# A nanobody against a bacterial methyltransferase domain protein

The target is a bacterial methyltransferase small domain-containing protein. Its binding site combines a strand and loop rich in charged side chains with a largely nonpolar patch.

Target sequence: MTTPEAPRPDGETLDEFYHGRIRVLQKKKGYRFSVDAPLLADFIRTRAGDEALELGAGNGIISILLSVKPFKRVTAVEIQAGLADLAERNVALNGLGERIEIVRADLRAYEPGRRFDLVFSNPPYIPKSTGFLSRSNEKSAAKHELHGDIRDFLEKTAAWLKPGGRACFIYPEKRRADFARAADCQGFRILRFRQVLPRASAPANLFLVELGLAGGLGAAAGNIAAVTTAGGGAPEVMPPLVLFAPDGKYTEEAEAVFSGP

Starting nanobody (VHH): EVQLVESGGRLVRTGGSLRLSCAASGRTFSKYEMGWFRQAPGKEREVVAAISWKGDREWHADFVKGRFTISRDNAKNTVYLQMNSLKPEDTAVYYCAAGKLWSLFAGFWQYWGQGTQVTVSS

This is the structural model for those sequences.
Amino acid sequence: MTTPEAPRPDGETLDEFYHGRIRVLQKKKGYRFSVDAPLLADFIRTRAGDEALELGAGNGIISILLSVKPFKRVTAVEIQAGLADLAERNVALNGLGERIEIVRADLRAYEPGRRFDLVFSNPPYIPKSTGFLSRSNEKSAAKHELHGDIRDFLEKTAAWLKPGGRACFIYPEKRRADFARAADCQGFRILRFRQVLPRASAPANLFLVELGLAGGLGAAAGNIAAVTTAGGGAPEVMPPLVLFAPDGKYTEEAEAVFSGP
Amino acid sequence: EVQLVESGGRLVRTGGSLRLSCAASGRTFSKYEMGWFRQAPGKEREVVAAISWKGDREWHADFVKGRFTISRDNAKNTVYLQMNSLKPEDTAVYYCAAGKLWSLFAGFWQYWGQGTQVTVSS
């Protein structure tokens, strides 16, 4: 038996995911999560005892989608008060208050006082200026100041990850070199890697990666910058996720990812 | 599946207005996120605006904010782009796209129209 849900404020929509198992409030204008959220949630491998940290919760969608998998607890950090409030409401809407806690904080200053088995993030894809000192460049700088950059995310991931823990990210393929430099600076090695392609013969747009700290993993992990679909290291390189078949329909695997279990 | 046909592209003067239409064939139009993209010569295709399948959420790129408005009419299986205060920089082929989930990446949209040319003269 379901209870009536709380009144939805003007300026928000209520959306369903995973065949109605998940319901999420979203703002009508401005912030929207994208296809990246279900892609990352699908990629993450959890264990029932996992205590996890999400860096940059947004409206809570990734942690909420992840809840169809076993874990003990997620702490999800969000700097923007409006998004943090929305994420708290979404956690409550899905009955997940015992498993997901939203913390309004700047991840660069956040000190949880412990380490985690799992860290995950869909960091903002703030476009870098291409050499113009324009409104676009000023907007990128303002977003960087608000959210931080990929270096901040990987630094804090390293600070709060247990030895033997792992971290999962989704990020633009054309930014992989920037990601790799930031991860190498923190001593991360790759455990698992997957590209996301529109079509089998197209360049990848995104990659998904699972990282571990080298000091906690022994010698098995590979170099992030060297990972290719041709295989060059010891990590698990998954077959690419291809979104569209030649006929233009979603592949069966892509459909399953977006529809959930 | 879904066929998309854009119309309304033409030559207009700077400061002018233009409304693009995208007619969809298929009974499942109301289940798709819809977007407008544009591609100028020598440039990559870029998202201009997007609208949710119910029409109750919309997004506009910063470079068109306040000038362009996306809308849809699910009863007519049509998505629109109202373009005001046109600039020469808006000259491009404009494409209508459909997908189950929105993305900034053109490649993650499932169905595409053939495009309609918009030319903004000085």
């Amino acid at each position: 038996m379901t209870t009536p849900e709380a009144p939805r404020p003007d300026g928000e929509t209520l959306d369903e995911f995973y065949h109605g198992r998940i319901r999420v409030l979203q703002k009508k204008k401005g912030y929207r999560f994208s296809v990246d959220a279900p892609l990352l949630a699908d990629f993450i491998r959890t264990r029932a005892g996992d205590e996890a940290l999400e860096l940059g919760a947004g409206n809570g969608i990734i942690s909420i989608l992840l809840s169809v998998k076993p874990f003990k607890r997620v702490t999800a950090v969000e700097i923007q008060a409006g998004l943090a409030d929305l994420a708290e409401r979404n956690v409550a809407l899905n009955g997940l208050g015992e498993r997901i806690e939203i913390v309004r904080a700047d991840l660069r200053a956040y000190e949880p006082g412990r380490r985690f088995d799992l860290v995950f993030s869909n960091p903002p894809y703030i476009p870098k200026s291409t050499g113009f000192l324009s409104r676009s460049n000023e907007k990128s700088a303002a977003k960087h100041e608000l959210h931080g950059d990929i270096r901040d995310f990987l630094e804090k991931t390293a600070a709060w990850l247990k030895p033997g823990g792992r971290a999962c990210f989704i990020y633009p393929e054309k930014r992989r070199a920037d990601f790799a430099r930031a991860a190498d600076c923190q001593g991360f090695r790759i455990l698992r890697f997957r590209q996301v392609l529109p079509r089998a013969s197209a360049p990848a747009n995104l990659f998904l990666v699972e990282l571990g700290l080298a000091g906690g993993l022994g010698a098995a992990a590979g170099n992030i910058a060297a990972v290719t679909t041709a295989g060059g290291g010891a990590p698990e390189v998954m077959p690419p996720l291809v979104l569209f078949a030649p006929d233009g329909k979603y592949t069966e695997e892509a459909e399953a990812v977006f529809s959930g279990p | 599946e879904v066929q998309l046909v854009e119309s309304g592209g033409r030559l207009v003067r700077t400061g002018g207005s233009l409304r693009l239409s995208c007619a969809a064939s298929g009974r499942t139009f109301s289940k798709y996120e819809m977007g407008w993209f544009r591609q100028a010569p020598g440039k990559e295709r870029e998202v201009v605006a997007a609208i949710s399948w119910k029409g109750d959420r919309e997004w506009h790129a910063d470079f068109v904010k306040g000038r362009f408005t996306i809308s849809r009419d699910n009863a007519k299986n049509t998505v629109y782009l109202q373009m005001n205060s046109l600039k020469p920089e808006d000259t491009a082929v404009y494409y209508c796209a459909a997908g189950k989930l929105w993305s900034l990446f053109a490649g993650f949209w499932q169905y595409w129209g053939q495009g309609t040319q918009v030319t903004v003269s000085s």

All structures and binding effects here are predictions from computer-built interfaces, and none has been measured. Residues are numbered sequentially along each chain, without an antibody numbering scheme. Every replacement is in the binder, and each mutant is made from the best design so far and compared with it.

## CDR2 and its surroundings

What happens with R to T at position 57 and E to Q at position 58?

Result: The mutant is predicted to bind more weakly. In the starting design, binder R57 forms a salt bridge with target D15 and a hydrogen bond with target T13, while binder E58 pairs with target K29. Neutral replacements cannot keep those salt bridges, a plausible cost, although the mutant has no reliable modelled pose.

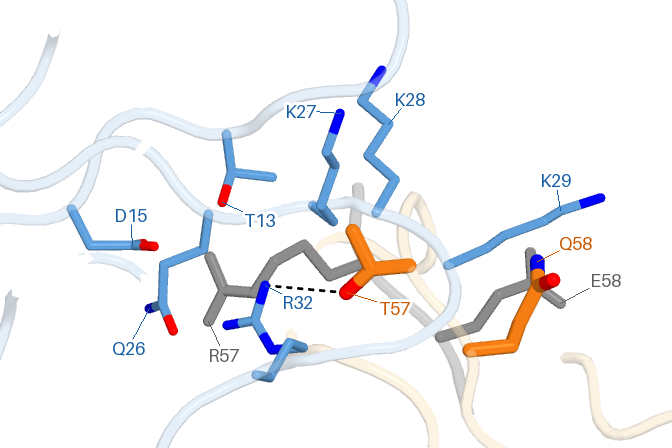
R to T at position 57 and E to Q at position 58 near target D15, K28 and K29, with old side chains gray, new ones orange and target residues blue. Each close-up shows one of several predicted models, with close polar atoms joined by dashes; the text follows the consensus of the predictions, so the two can differ.

How does K to F at position 54 fare together with R to S at position 57?

Result: This pair is predicted to destabilize the complex. Binder K54 has no consistent contact to lose, whereas R57 lies against target T13, Q26, K28 and R32. The mutant's placement is uncertain, but serine is probably too short to cover that surface.

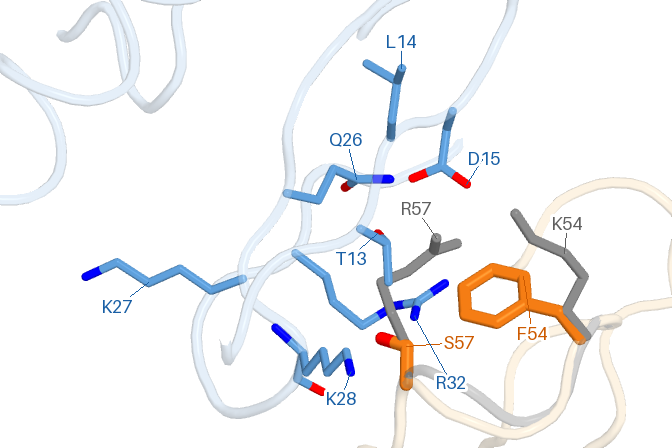
K to F at position 54 and R to S at position 57, overlaid on the earlier pose near target T13, D15 and K28.

What follows from E to Q at position 58 with L to E at position 104, in CDR3?

Result: The mutant is predicted to bind far more tightly, and both replacements are carried forward. Binder Q58 gives up the salt bridge to target K29 but keeps the backbone hydrogen bond to target K28. Binder E104 just grazes target Y125, where leucine had no steady partner. A polar side chain may suit position 104 better, but these contacts do not explain so large a gain.

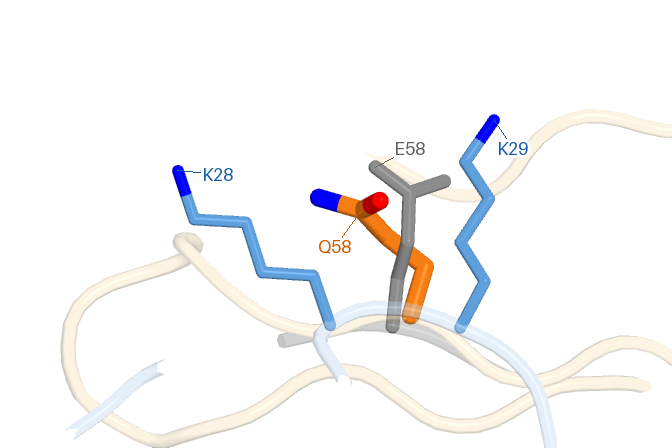
E to Q at position 58, beside target K28 and K29.

## CDR3 and the nonpolar patch

What is the effect of R to L at position 57, F to Y at position 105 and F to T at position 108?

Result: Predicted binding is much weaker. Binder F108 nestles among target V35, V196, P198, N205, L206 and L243, and of these the smaller threonine reaches only V35 and L243. Binder L57 loses the polar links to target T13 and D15, and Y105 loses touch with target N205. Any of these losses could contribute.

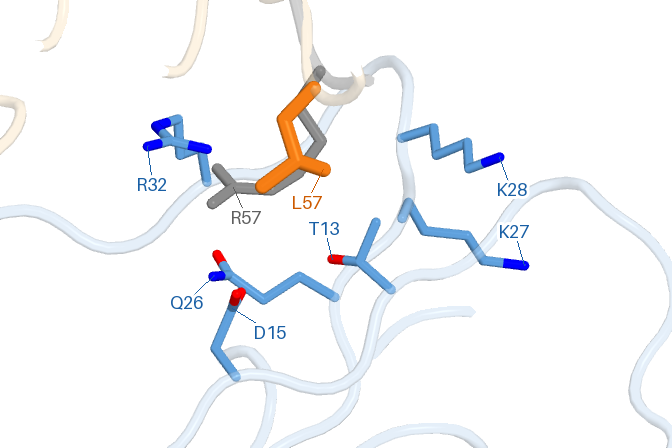
R to L at position 57, with target T13, D15, K28 and R32.

How does the complex respond to W to L at position 102 and F to Y at position 105?

Result: It is predicted to be strongly destabilized. Binder W102 rests on target R32 and S34, and its backbone hydrogen bonds to that of target V35. Leucine exchanges all this for contact with target F33. Binder Y105 keeps target L206 but loses P172 and N205. The broad tryptophan ring may help seat CDR3, though its effect is not isolated.

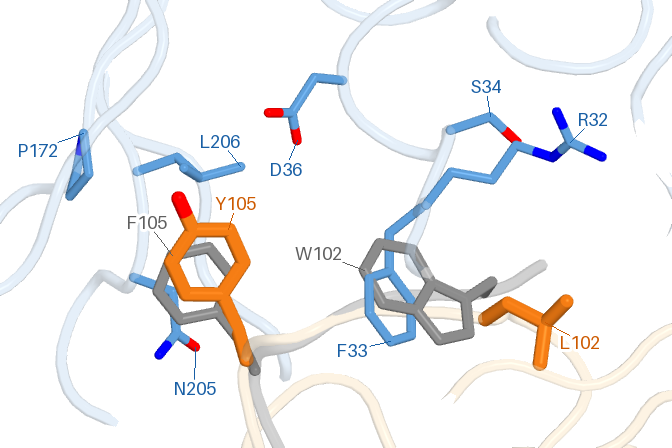
W to L at position 102 and F to Y at position 105, with target R32, F33, S34 and L206.

What about L to Y at position 101 with F to Q at position 108?

Result: This mutant is predicted to bind far more weakly. Binder L101 contacts target V35 and F258, and F108 also touches V35. No dependable pose emerges, but adding polar groups against these nonpolar residues, while removing the ring at 108, is likely to spoil the fit.

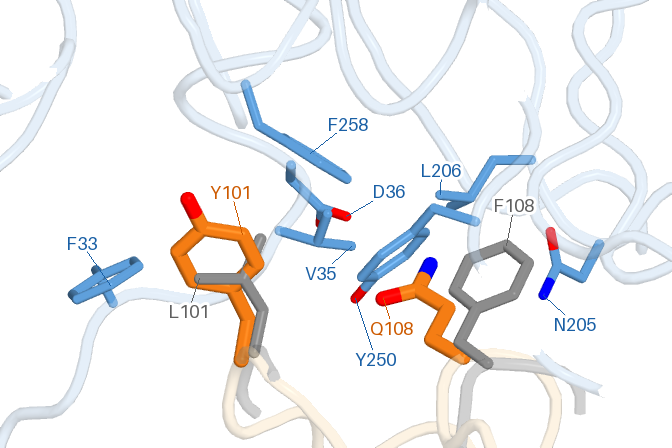
L to Y at position 101 and F to Q at position 108, with target V35, L206 and F258.

What comes of D to T at position 56, G to Y at position 107 and Q to I at position 110?

Result: Together they are predicted to destabilize the complex greatly. Beforehand, binder D56 touches target T13, G107 skims target P198, and Q110 lies on target F244 while hydrogen bonding to the backbone of target G248. Isoleucine's side chain cannot make that bond, and tyrosine may crowd position 107. Both ideas are inferences, since the mutant cannot be placed reliably.

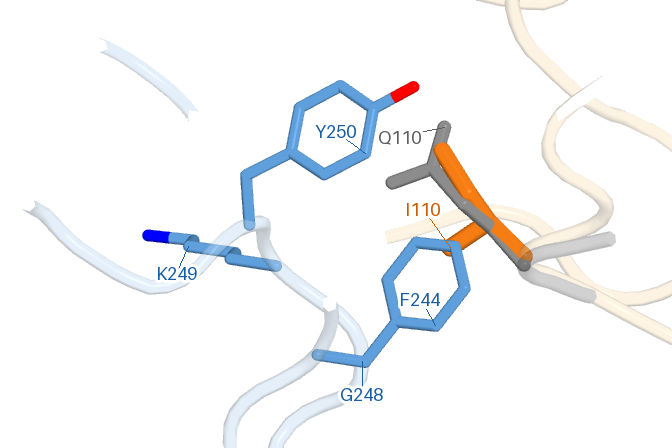
Q to I at position 110, overlaid on the earlier pose near target F244, G248 and Y250.

How do K to F at position 100, F to Y at position 105 and G to L at position 107 affect binding?

Result: Much weaker binding is predicted. Binder K100 lies against target Y250, and F105 against target P172, N205 and L206. The replacements remove a charge and add bulk to CDR3, but without a trustworthy pose the cause stays open.

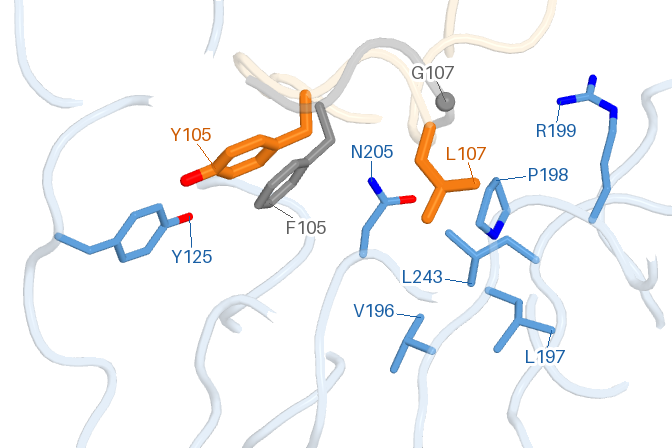
F to Y at position 105 and G to L at position 107, overlaid on the earlier pose near target P198, N205 and L243.

What do Q to A at position 58 and F to I at position 108 do?

Result: The mutant is predicted to bind much more weakly. Binder Q58 meets target K28 through its backbone, which alanine could in principle also do. That casts suspicion on position 108, where branched isoleucine may not fill the space of a flat ring. However, the pose is unresolved and neither replacement is tested alone.

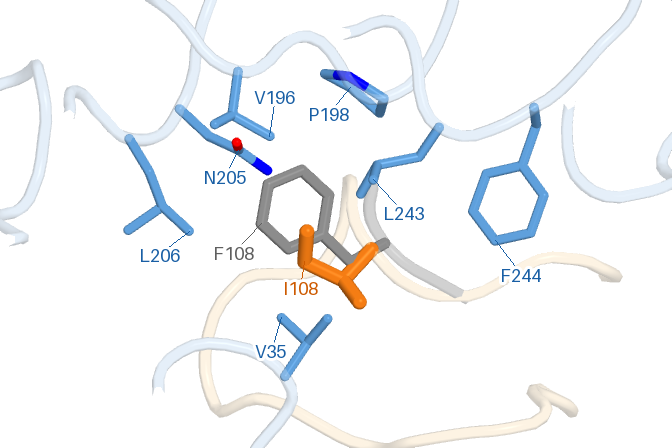
F to I at position 108, among target V35, V196, P198 and L243.

What happens with F to N at position 105 and G to L at position 107?

Result: The pair is predicted to destabilize the complex. Binder N105 hydrogen bonds to target N205, and binder L107 gains broad contact with the patch, including target V196, P198 and L243. Meanwhile, the ring packing at 105 disappears, as does the backbone bond from binder W102 to target V35. The new contacts apparently fail to repay the losses.

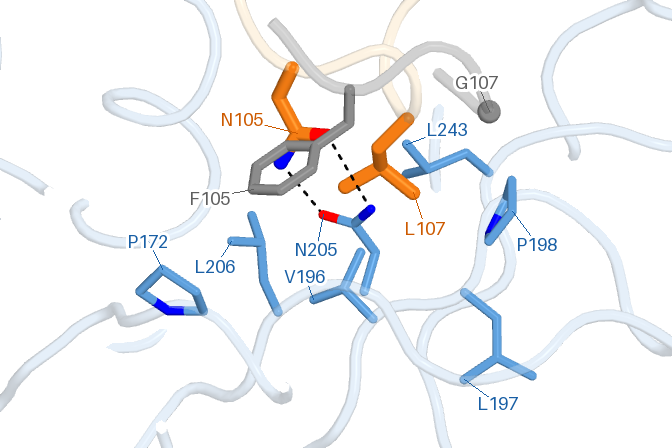
F to N at position 105 and G to L at position 107, with target P172, P198, N205 and L206.

## Across CDR2 and CDR3

How does S to N at position 52 fare with G to D at position 107?

Result: This mutant is predicted to bind more tightly and becomes the best design so far. Binder D107 settles against target P198, which glycine only brushed. Binder N52 lightly touches target T13 and D15, where serine had no steady contact. These additions may help, although binder W59 loses contact with target G30 and Q110 loses a hydrogen bond to target R199.

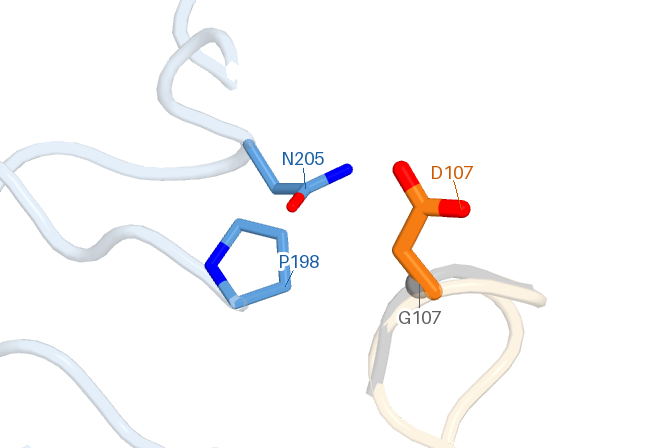
G to D at position 107, beside target P198 and N205.

What is the effect of R to Y at position 57 and D to Y at position 107?

Result: The complex is predicted to be far less stable. Binder R57 runs along target T13, Q26, K27 and K28, and D107 sits on target P198. Rigid rings may fit poorly in either place, but there is no reliable pose to check.

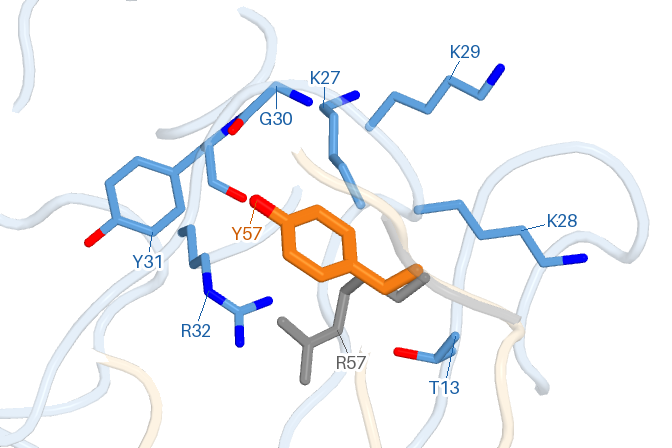
R to Y at position 57, overlaid on the earlier pose near target T13, K28 and R32.

What about R to F at position 57 with F to W at position 105?

Result: Binding is predicted to weaken sharply. Phenylalanine lacks the charge and flexible reach of binder R57, and tryptophan may be too large for the spot that F105 occupies on target N205 and L206. The mutant's pose is uncertain, so both explanations are tentative.

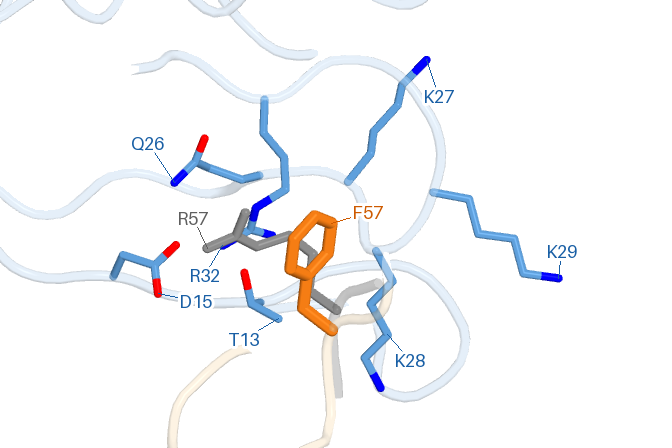
R to F at position 57, with target T13, D15, Q26 and K28.

What follows from I to L at position 51, Q to E at position 58 and F to Y at position 108?

Result: These replacements are predicted to stabilize the complex greatly, and all are kept. Binder Y108 retains most of the ring's packing and adds hydrogen bonds to the backbone of target V196, N205 and L206. Its hydroxyl plausibly satisfies polar backbone groups within the nonpolar patch. Binder E58 regains the salt bridge with target K29, while L51 grazes target R32, where isoleucine had no steady contact. The gain cannot be assigned to any one replacement.

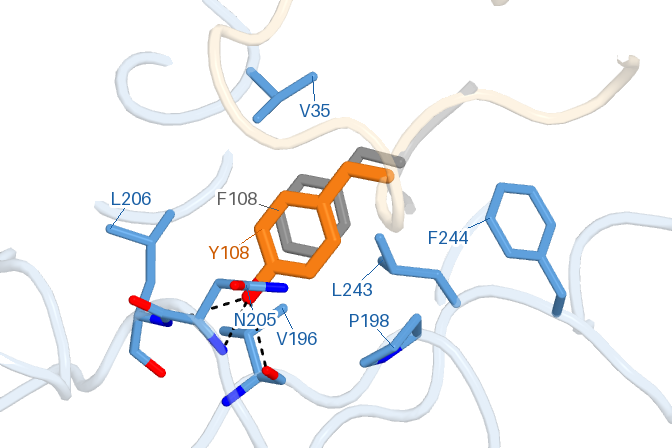
F to Y at position 108, among target V196, P198, N205 and L206.

How does the complex respond to R to G at position 57 and Y to F at position 108?

Result: The mutant is predicted to bind more weakly. Binder F108 still sits in the patch but lacks tyrosine's hydrogen bonds. Binder G57 loses the salt bridge to target D15 and keeps only faint contacts. Either loss, or both, could be responsible.

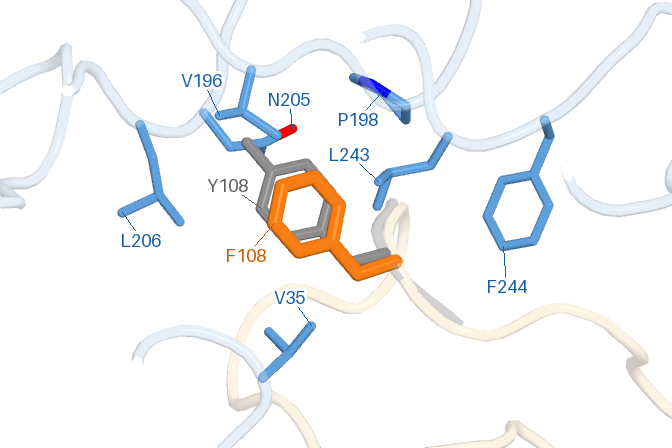
Y to F at position 108, among target V35, V196, N205 and L206.

## The whole interface

The best design overall is predicted to bind far more tightly than the start, and its interface is modelled with confidence. It carries I to L at position 51, S to N at position 52, L to E at position 104, G to D at position 107 and F to Y at position 108. Position 58 is back to its starting E.

Final sequence: EVQLVESGGRLVRTGGSLRLSCAASGRTFSKYEMGWFRQAPGKEREVVAALNWKGDREWHADFVKGRFTISRDNAKNTVYLQMNSLKPEDTAVYYCAAGKLWSEFADYWQYWGQGTQVTVSS

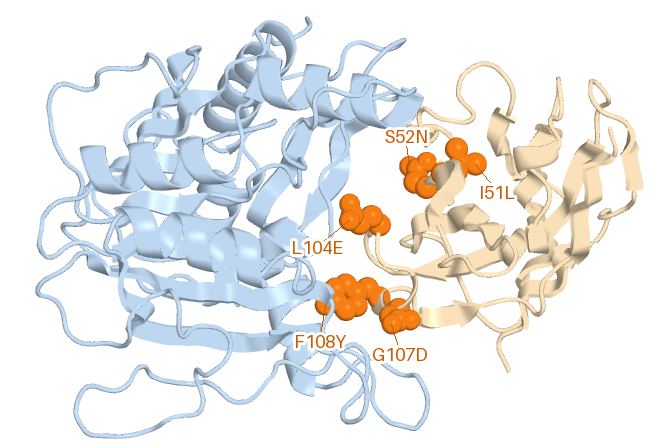
The final complex, with the target pale blue, the binder pale orange and side chains that differ from the start as orange spheres.

In CDR3, the predictions favor tyrosine at binder position 108, where it both packs in the nonpolar patch and hydrogen bonds to the target backbone. Around it, they favor keeping L101, W102 and F105 for packing, K100 and Q110 for polar contacts near target Y250, and acidic side chains at 104 and 107. In CDR2, they favor R57 facing target D15 and E58 facing target K29, although glutamine at 58 also appears in improved designs.

Since the replacements come in groups, the cautions are inferences too. The predictions argue against replacing binder R57, removing the ring at 102 or 108, exchanging F105 even for another aromatic residue, or putting leucine or tyrosine at 107.